# Fitting a nanobody to an archaeal RNA methyltransferase

A phenylalanine on a target helix stands out at this binding site, its aromatic ring offering a hydrophobic surface among polar and charged neighbors. It belongs to archaeal ribosomal RNA large subunit methyltransferase E.

Target sequence: MRKDFYFKKAKSQGYLARSIYKLFEVNKKYKLISPNSKVLDLGCSPGSWVQACLELNVKEIVGVDINEVKIEDKRFKFIKKDINKLDTKKLGKFDVVLSDLAPSTSGNKDLDVDRSINLSYTALKIAKKTLKPNGNFLVKVFQGSEFEELLKEIKKYFQFTKSYKPKSTRKSSKEIYIIAIKYIK

Starting nanobody: EVQLVESGGGLVQPGGSLTLSCAASGSTSRIFIMAWYRQAPGKKRELVAGISRFGGTEYMDSVKGRFTISRDNAKNSVYLQMNSLRAEDTAVYYCAAAELLPGSGGDIKDYWGQGTLVTVSS

Modelled complex:
Amino acid sequence: MRKDFYFKKAKSQGYLARSIYKLFEVNKKYKLISPNSKVLDLGCSPGSWVQACLELNVKEIVGVDINEVKIEDKRFKFIKKDINKLDTKKLGKFDVVLSDLAPSTSGNKDLDVDRSINLSYTALKIAKKTLKPNGNFLVKVFQGSEFEELLKEIKKYFQFTKSYKPKSTRKSSKEIYIIAIKYIK
Amino acid sequence: EVQLVESGGGLVQPGGSLTLSCAASGSTSRIFIMAWYRQAPGKKRELVAGISRFGGTEYMDSVKGRFTISRDNAKNSVYLQMNSLRAEDTAVYYCAAAELLPGSGGDIKDYWGQGTLVTVSS
């Protein structure tokens, strides 16, 4: 029934609430984030997924972004840094790695898709160095011609990998998530 | 169960100011967002401003710079300070809250107040 979808859509018009709801939707279905887990959030500004993780009662969340995040909680640690320059040896290991990275909008959709793909490969590289065995990985990407190749690459390192488009996402949107469960290493 | 009670609505002149209040009572520990919505006659309900439990805020474009949402966690209350009011701000304003239900890590329940009328007219 489409009536419920319209009411949910109206209340989630703001990007903060909508982003939080998307992570809750994914987690309800795939249970990537458990209470008492340690989470790394790549591209954490403005803090929507940090807030969602705190509501899910994680033990610790480390957020990385070039932009500031205004969240005060003893479980949250913020690193102001470009993820391409992140020293993963100093981070320790995590149960979950999240990536909600988006390129700056250029007005050229093909360029934005290419930038999104490159950011997703960077996130995977970090996840491979920072995930515990059996850890989970979630990455947002703009779907394009290289999407299937990225999906195949991620599949090499996890027991289960799926693509998922949240119900709240418009059909014309290129936004899609890759869910990767139980890191093999 | 959560109950939301709005107050502070009324008649105000263009350019004037008004503060709306919403008090939450009941089992409020899992409320992760509180927000103000409004509905003018013949129009769809629209988000005005929202605030997360951890301080993140958002505003509709037409109220940015004029309206401020704030939260008092000790009183379980959220406020909307409305400045430089215009005729198009006339609406019933509703407080809303979203609760993360215990369990599977994703179930949400929404709560709504009864609404408070704001009329901007000379």

All structures here are modeled, so every effect on binding is a prediction. Numbering runs sequentially along each chain, and residues are the nanobody's unless assigned to the target. Each variant builds on the best design so far, initially the starting nanobody.

## 1. What comes of aspartate in place of Ser52 and asparagine in place of Gly105?

Predicted binding is greatly reduced. Originally, Ser52 hydrogen-bonds to target Gln51, and the Gly105 backbone to target Asn27. The variant cannot be placed reliably, so the fate of those bonds is unknown.

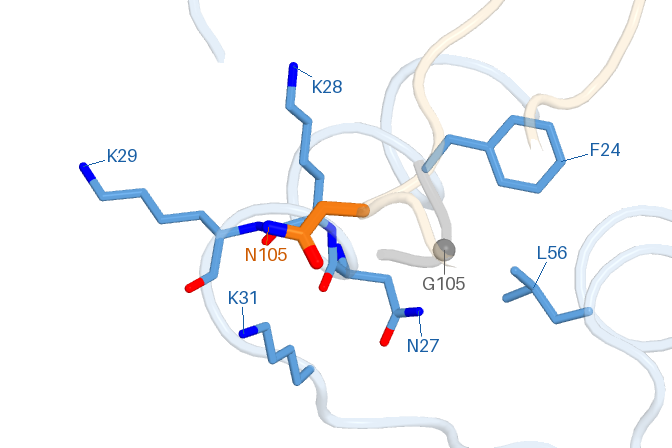
Asparagine (orange) in place of Gly105 (gray), overlaid on the earlier pose, with target Asn27 and Lys28 (blue). Dashes in these pictures mark polar contacts in a single prediction; only those that persist from model to model count as bonds in the text.

## 2. What about isoleucine in place of Thr57 and tryptophan in place of Gly106?

This is a poorer predicted binder. Thr57 only grazes target Leu16, and Gly106 target Phe24 and Lys28. Extra bulk may fit badly, but no dependable pose confirms it.

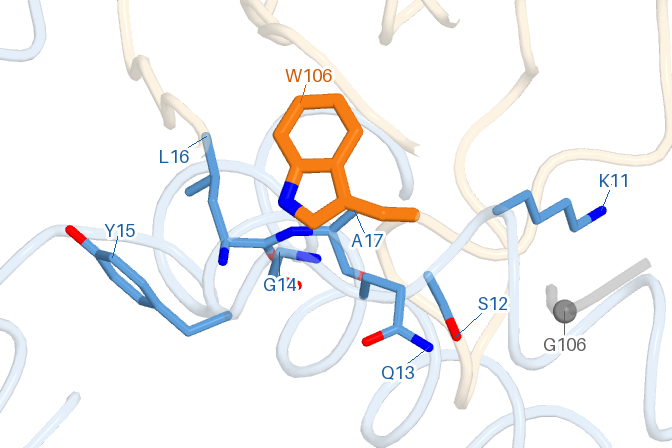
Tryptophan in place of Gly106, overlaid on the earlier pose, with target Tyr15 and Leu16.

## 3. How do arginine in place of Gly55 and valine in place of Ile108 fare?

Predicted binding is essentially unchanged, and neither mutation is kept. In a shifted pose, Arg55 adds a salt bridge to target Glu72, while the shorter valine retains target Tyr21 but loses Phe24. Gain and loss may cancel.

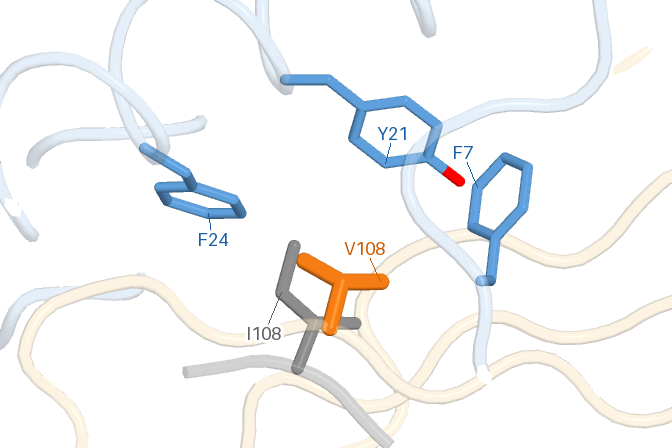
Valine in place of Ile108, with target Tyr21 and Phe24.

## 4. What follows from threonine in place of Ser52 and alanine in place of Gly105?

Predicted affinity rises sharply, and both mutations carry forward. Each keeps the old hydrogen bond and adds a methyl group: Thr52 rests against target Leu16 and Gln51, Ala105 against target Asn27 and Lys31. Tyr37 also gains a hydrogen bond to the backbone of target Ala10. Closer packing around existing bonds plausibly helps.

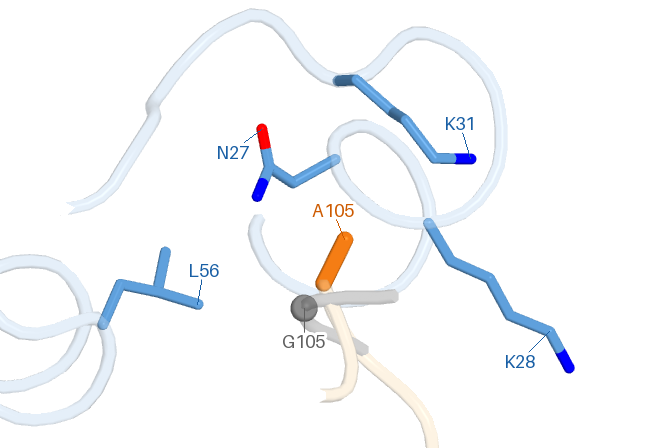
Alanine in place of Gly105, with target Asn27 and Lys31.

## 5. What about serine in place of Arg30 and tyrosine in place of Phe54?

Predicted binding is improved, making this the best design so far. Position 30 remains peripheral. The ring at 54 still meets target Gln51 and Leu54, trades Glu55 for Ile71 and Asp73, and hydrogen-bonds to that aspartate. Tyrosine's hydroxyl may suit this acidic edge, though contacts also change elsewhere.

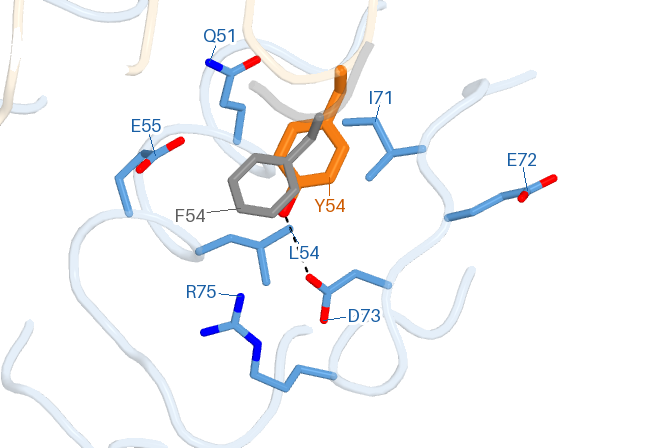
Tyrosine in place of Phe54, with target Gln51, Leu54, Ile71 and Asp73.

## 6. What do arginine in place of Gly56 and glycine in place of Leu100 do?

They are predicted to impair binding severely, and no reliable pose emerges. Glycine removes a side chain that covers target Phe24, Glu55 and Leu56, while arginine adds bulk and charge near target Leu16. Either could be costly.

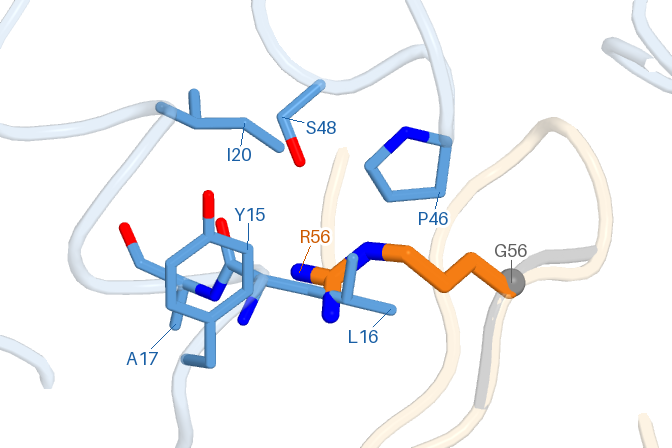
Arginine in place of Gly56, overlaid on the earlier pose, with target Leu16 and Pro46.

## 7. How about isoleucine in place of Ser104 and tyrosine in place of Asp110?

Predicted affinity falls steeply. Asp110 lies against target Tyr6 and Phe7, hydrogen-bonding to the latter's backbone, whereas tyrosine merely skims nearby residues. Position 104 loses its faint contact with target Leu56. The nanobody shifts, and new hydrogen bonds from Tyr54 apparently cannot compensate.

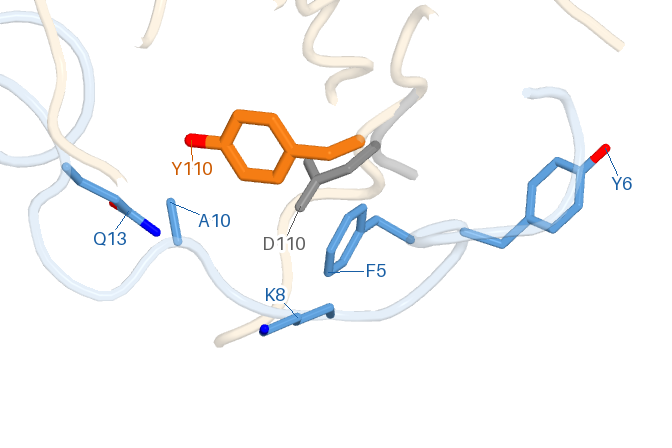
Tyrosine in place of Asp110, the old binder overlaid on the new pose, with target Phe5, Lys8 and Gln13.

## 8. What happens with histidine in place of Phe32 and alanine in place of Gly106?

The variant is a far poorer predicted binder. Phe32 nestles among target Ile20, Tyr21, Phe24 and Glu55. A more polar ring probably suits this largely hydrophobic patch less well, although the new arrangement is uncertain.

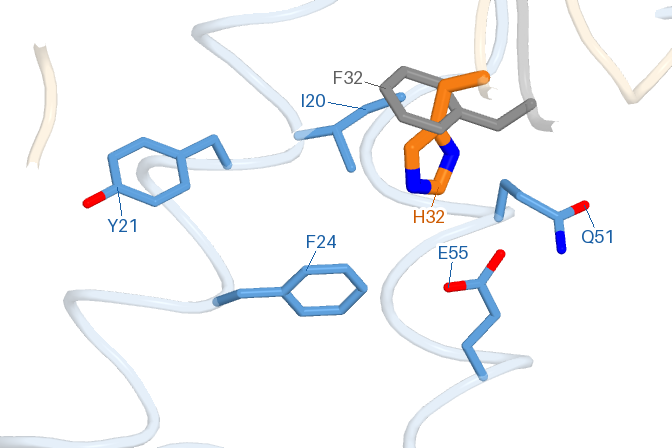
Histidine in place of Phe32, with target Ile20, Tyr21 and Phe24.

## 9. How do lysine in place of Tyr54 and valine in place of Gly106 compare?

Predicted binding is much reduced, with no trustworthy pose. Lysine might pair with target Asp73 but lacks the ring that lies against target Leu54 and Ile71. Valine may also restrict a loop that needs glycine's flexibility.

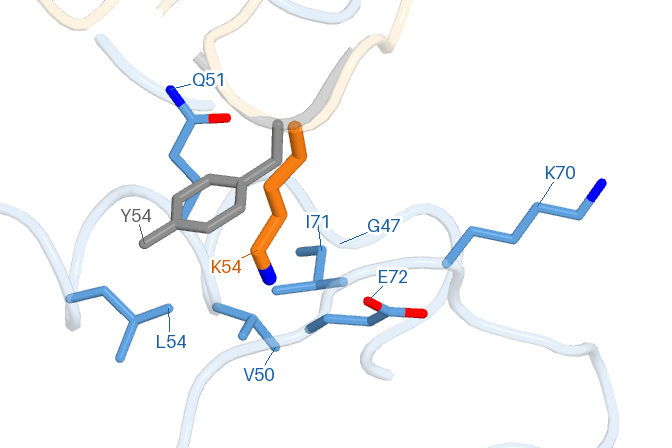
Lysine in place of Tyr54, overlaid on the earlier pose, with target Leu54 and Ile71.

## 10. What comes of serine in place of Ala98 and isoleucine in place of Leu100?

A large fall in predicted affinity follows. The nanobody moves, position 98 loses target Phe7, and position 100 keeps target Phe24 and Glu55 but loses Leu56. Isoleucine branches closer to the backbone than leucine, so shape may matter even at equal size.

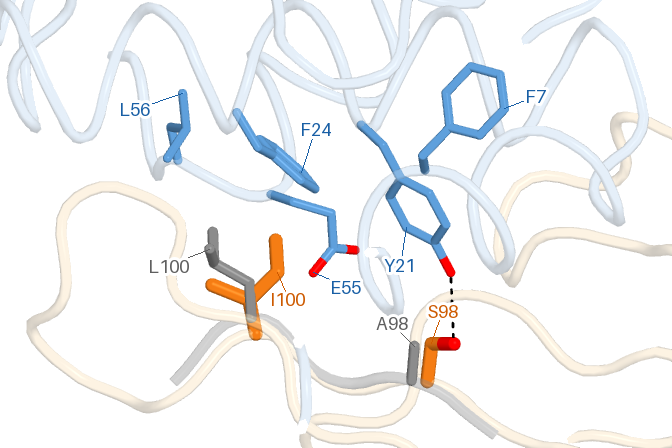
Isoleucine in place of Leu100 and serine in place of Ala98, with target Phe7, Phe24 and Leu56.

## 11. What about glutamine in place of Gly56 and glutamine in place of Glu99?

This is a better predicted binder, and both mutations are kept. Where glycine only brushes target Leu16, Gln56 hydrogen-bonds to target Gln51 and the backbone of target Pro46. Its amide offers a plausible explanation, but removing the charge at 99, which has no stable target contact either way, could help indirectly.

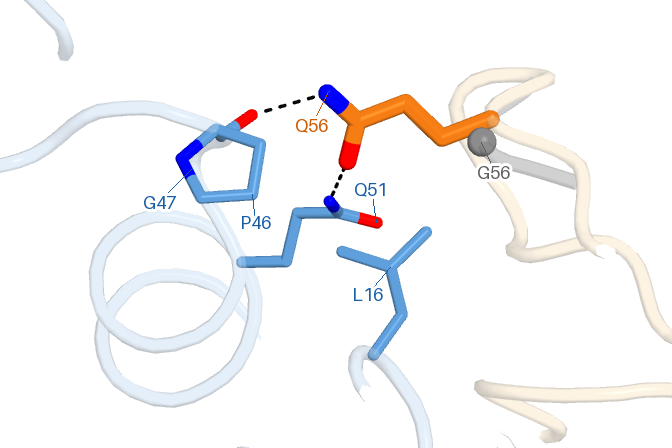
Glutamine in place of Gly56, with target Pro46 and Gln51.

## 12. What do lysine in place of Arg53 and glycine in place of Ala105 do?

Predicted affinity stays about level, so the best design so far stands. Lysine preserves the salt bridge to target Glu55. Glycine keeps the backbone hydrogen bond to target Asn27 and adds one to target Lys28, suggesting that alanine's methyl is dispensable here.

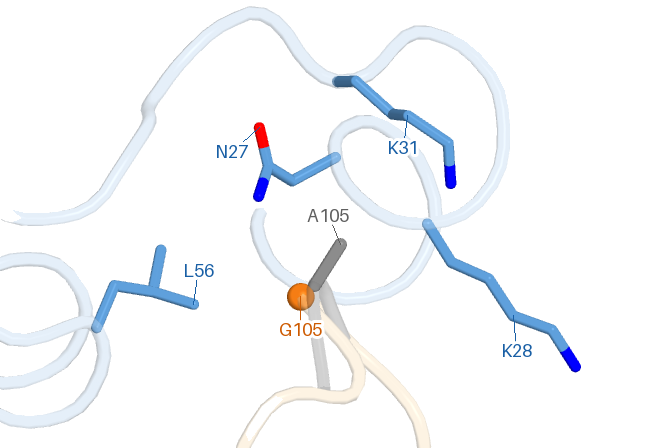
Glycine in place of Ala105, with target Asn27 and Lys28.

## 13. How do alanine in place of Glu58 and phenylalanine in place of Leu100 fare?

The pair is predicted to impair binding greatly. Glu58 hydrogen-bonds to the target backbone at Tyr15, Leu16 and Ala17, which alanine's side chain cannot do. Phenylalanine may also overfill leucine's space, but the pose is too uncertain to tell.

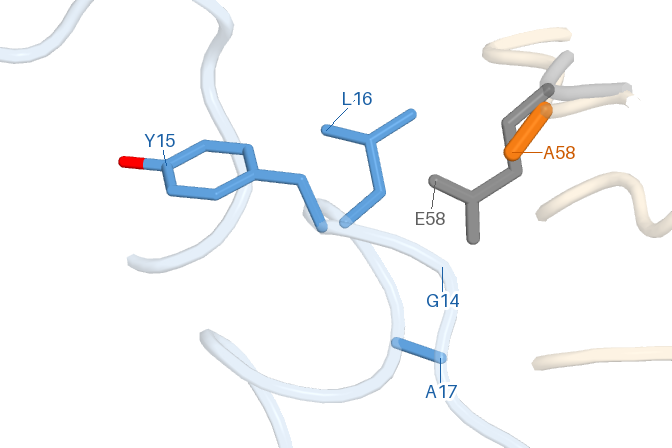
Alanine in place of Glu58, overlaid on the earlier pose, with target Tyr15, Leu16 and Ala17.

## 14. What happens with valine in place of Ser30 and valine in place of Ser104?

Predicted binding is sharply reduced. Val30 sits more firmly against target Glu55, while Val104 finds no lasting partner. The pose changes, breaking the hydrogen bonds from Tyr54 to target Asp73 and from Gln56 to target Gln51, which probably outweighs the added packing.

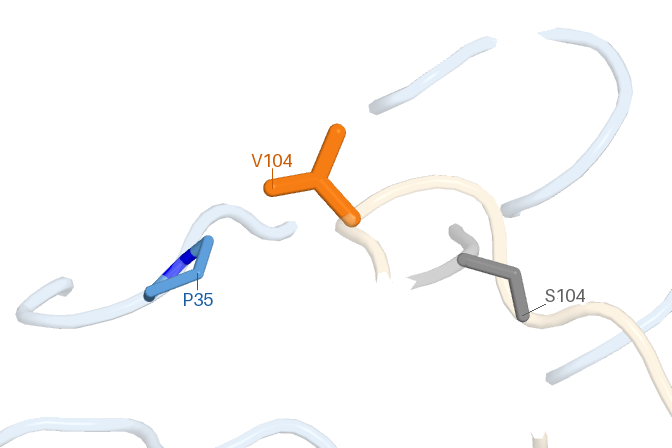
Valine in place of Ser104, the old binder overlaid on the new pose, with target Pro35.

## 15. How about tyrosine in place of Gly106 and valine in place of Asp110?

The result is a much poorer predicted binder. Both positions previously make only light contact; now Tyr106 leans on target Lys28 and Val110 on target Phe5. The likely cost lies elsewhere: as the nanobody shifts, Tyr54 loses its bond to target Asp73, Ala98 leaves target Tyr21, and Leu100 leaves target Leu56.

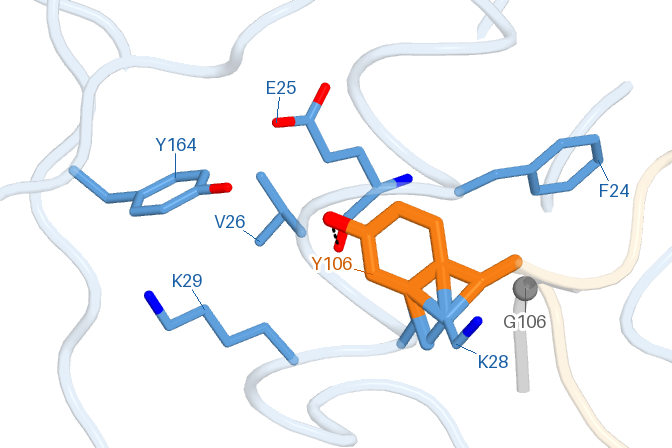
Tyrosine in place of Gly106, with target Phe24 and Lys28.

## 16. What follows from isoleucine in place of Gln56 and valine in place of Leu100?

Predicted affinity falls. Ile56 exchanges glutamine's hydrogen bonds for packing against target Leu16 and Ile71. Val100 still reaches target Phe24, but not Glu55 or Leu56. Both losses may contribute.

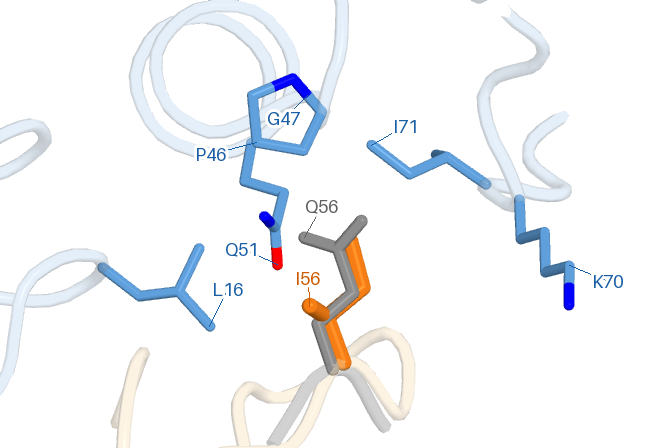
Isoleucine in place of Gln56, with target Leu16, Pro46, Gln51 and Ile71.

## What does this target want from a binder?

Variant 11 is the best overall and a far better predicted binder than the start, carrying Ser30, Thr52, Tyr54, Gln56, Gln99 and Ala105.

Its sequence: EVQLVESGGGLVQPGGSLTLSCAASGSTSSIFIMAWYRQAPGKKRELVAGITRYGQTEYMDSVKGRFTISRDNAKNSVYLQMNSLRAEDTAVYYCAAAQLLPGSAGDIKDYWGQGTLVTVSS

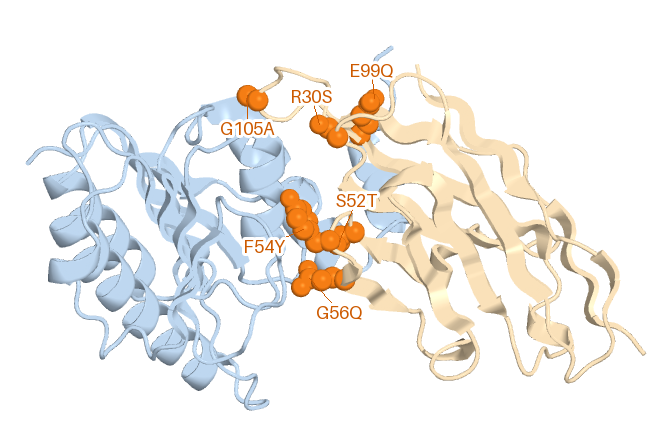
The final complex, with the target pale blue, the nanobody pale orange and side chains that differ from the start as orange spheres.

The predictions favor hydrophobic side chains over target Tyr21 and Phe24, supplied by Phe32, Leu100 and Ile108. Beside this core they favor hydrogen bonding: a small hydroxyl-bearing residue at 52 and an amide at 56 for target Gln51, tyrosine at 54 for target Asp73, and glutamate at 58 for the target backbone. Arginine or lysine at 53 pairs with target Glu55, Asp107 pairs with target Lys28, and a small residue at 105 offers its backbone to target Asn27.

They disfavor replacing Leu100, enlarging Gly106, and adding peripheral packing at the expense of established contacts. Because the mutations come in pairs, each preference for a single position remains an inference.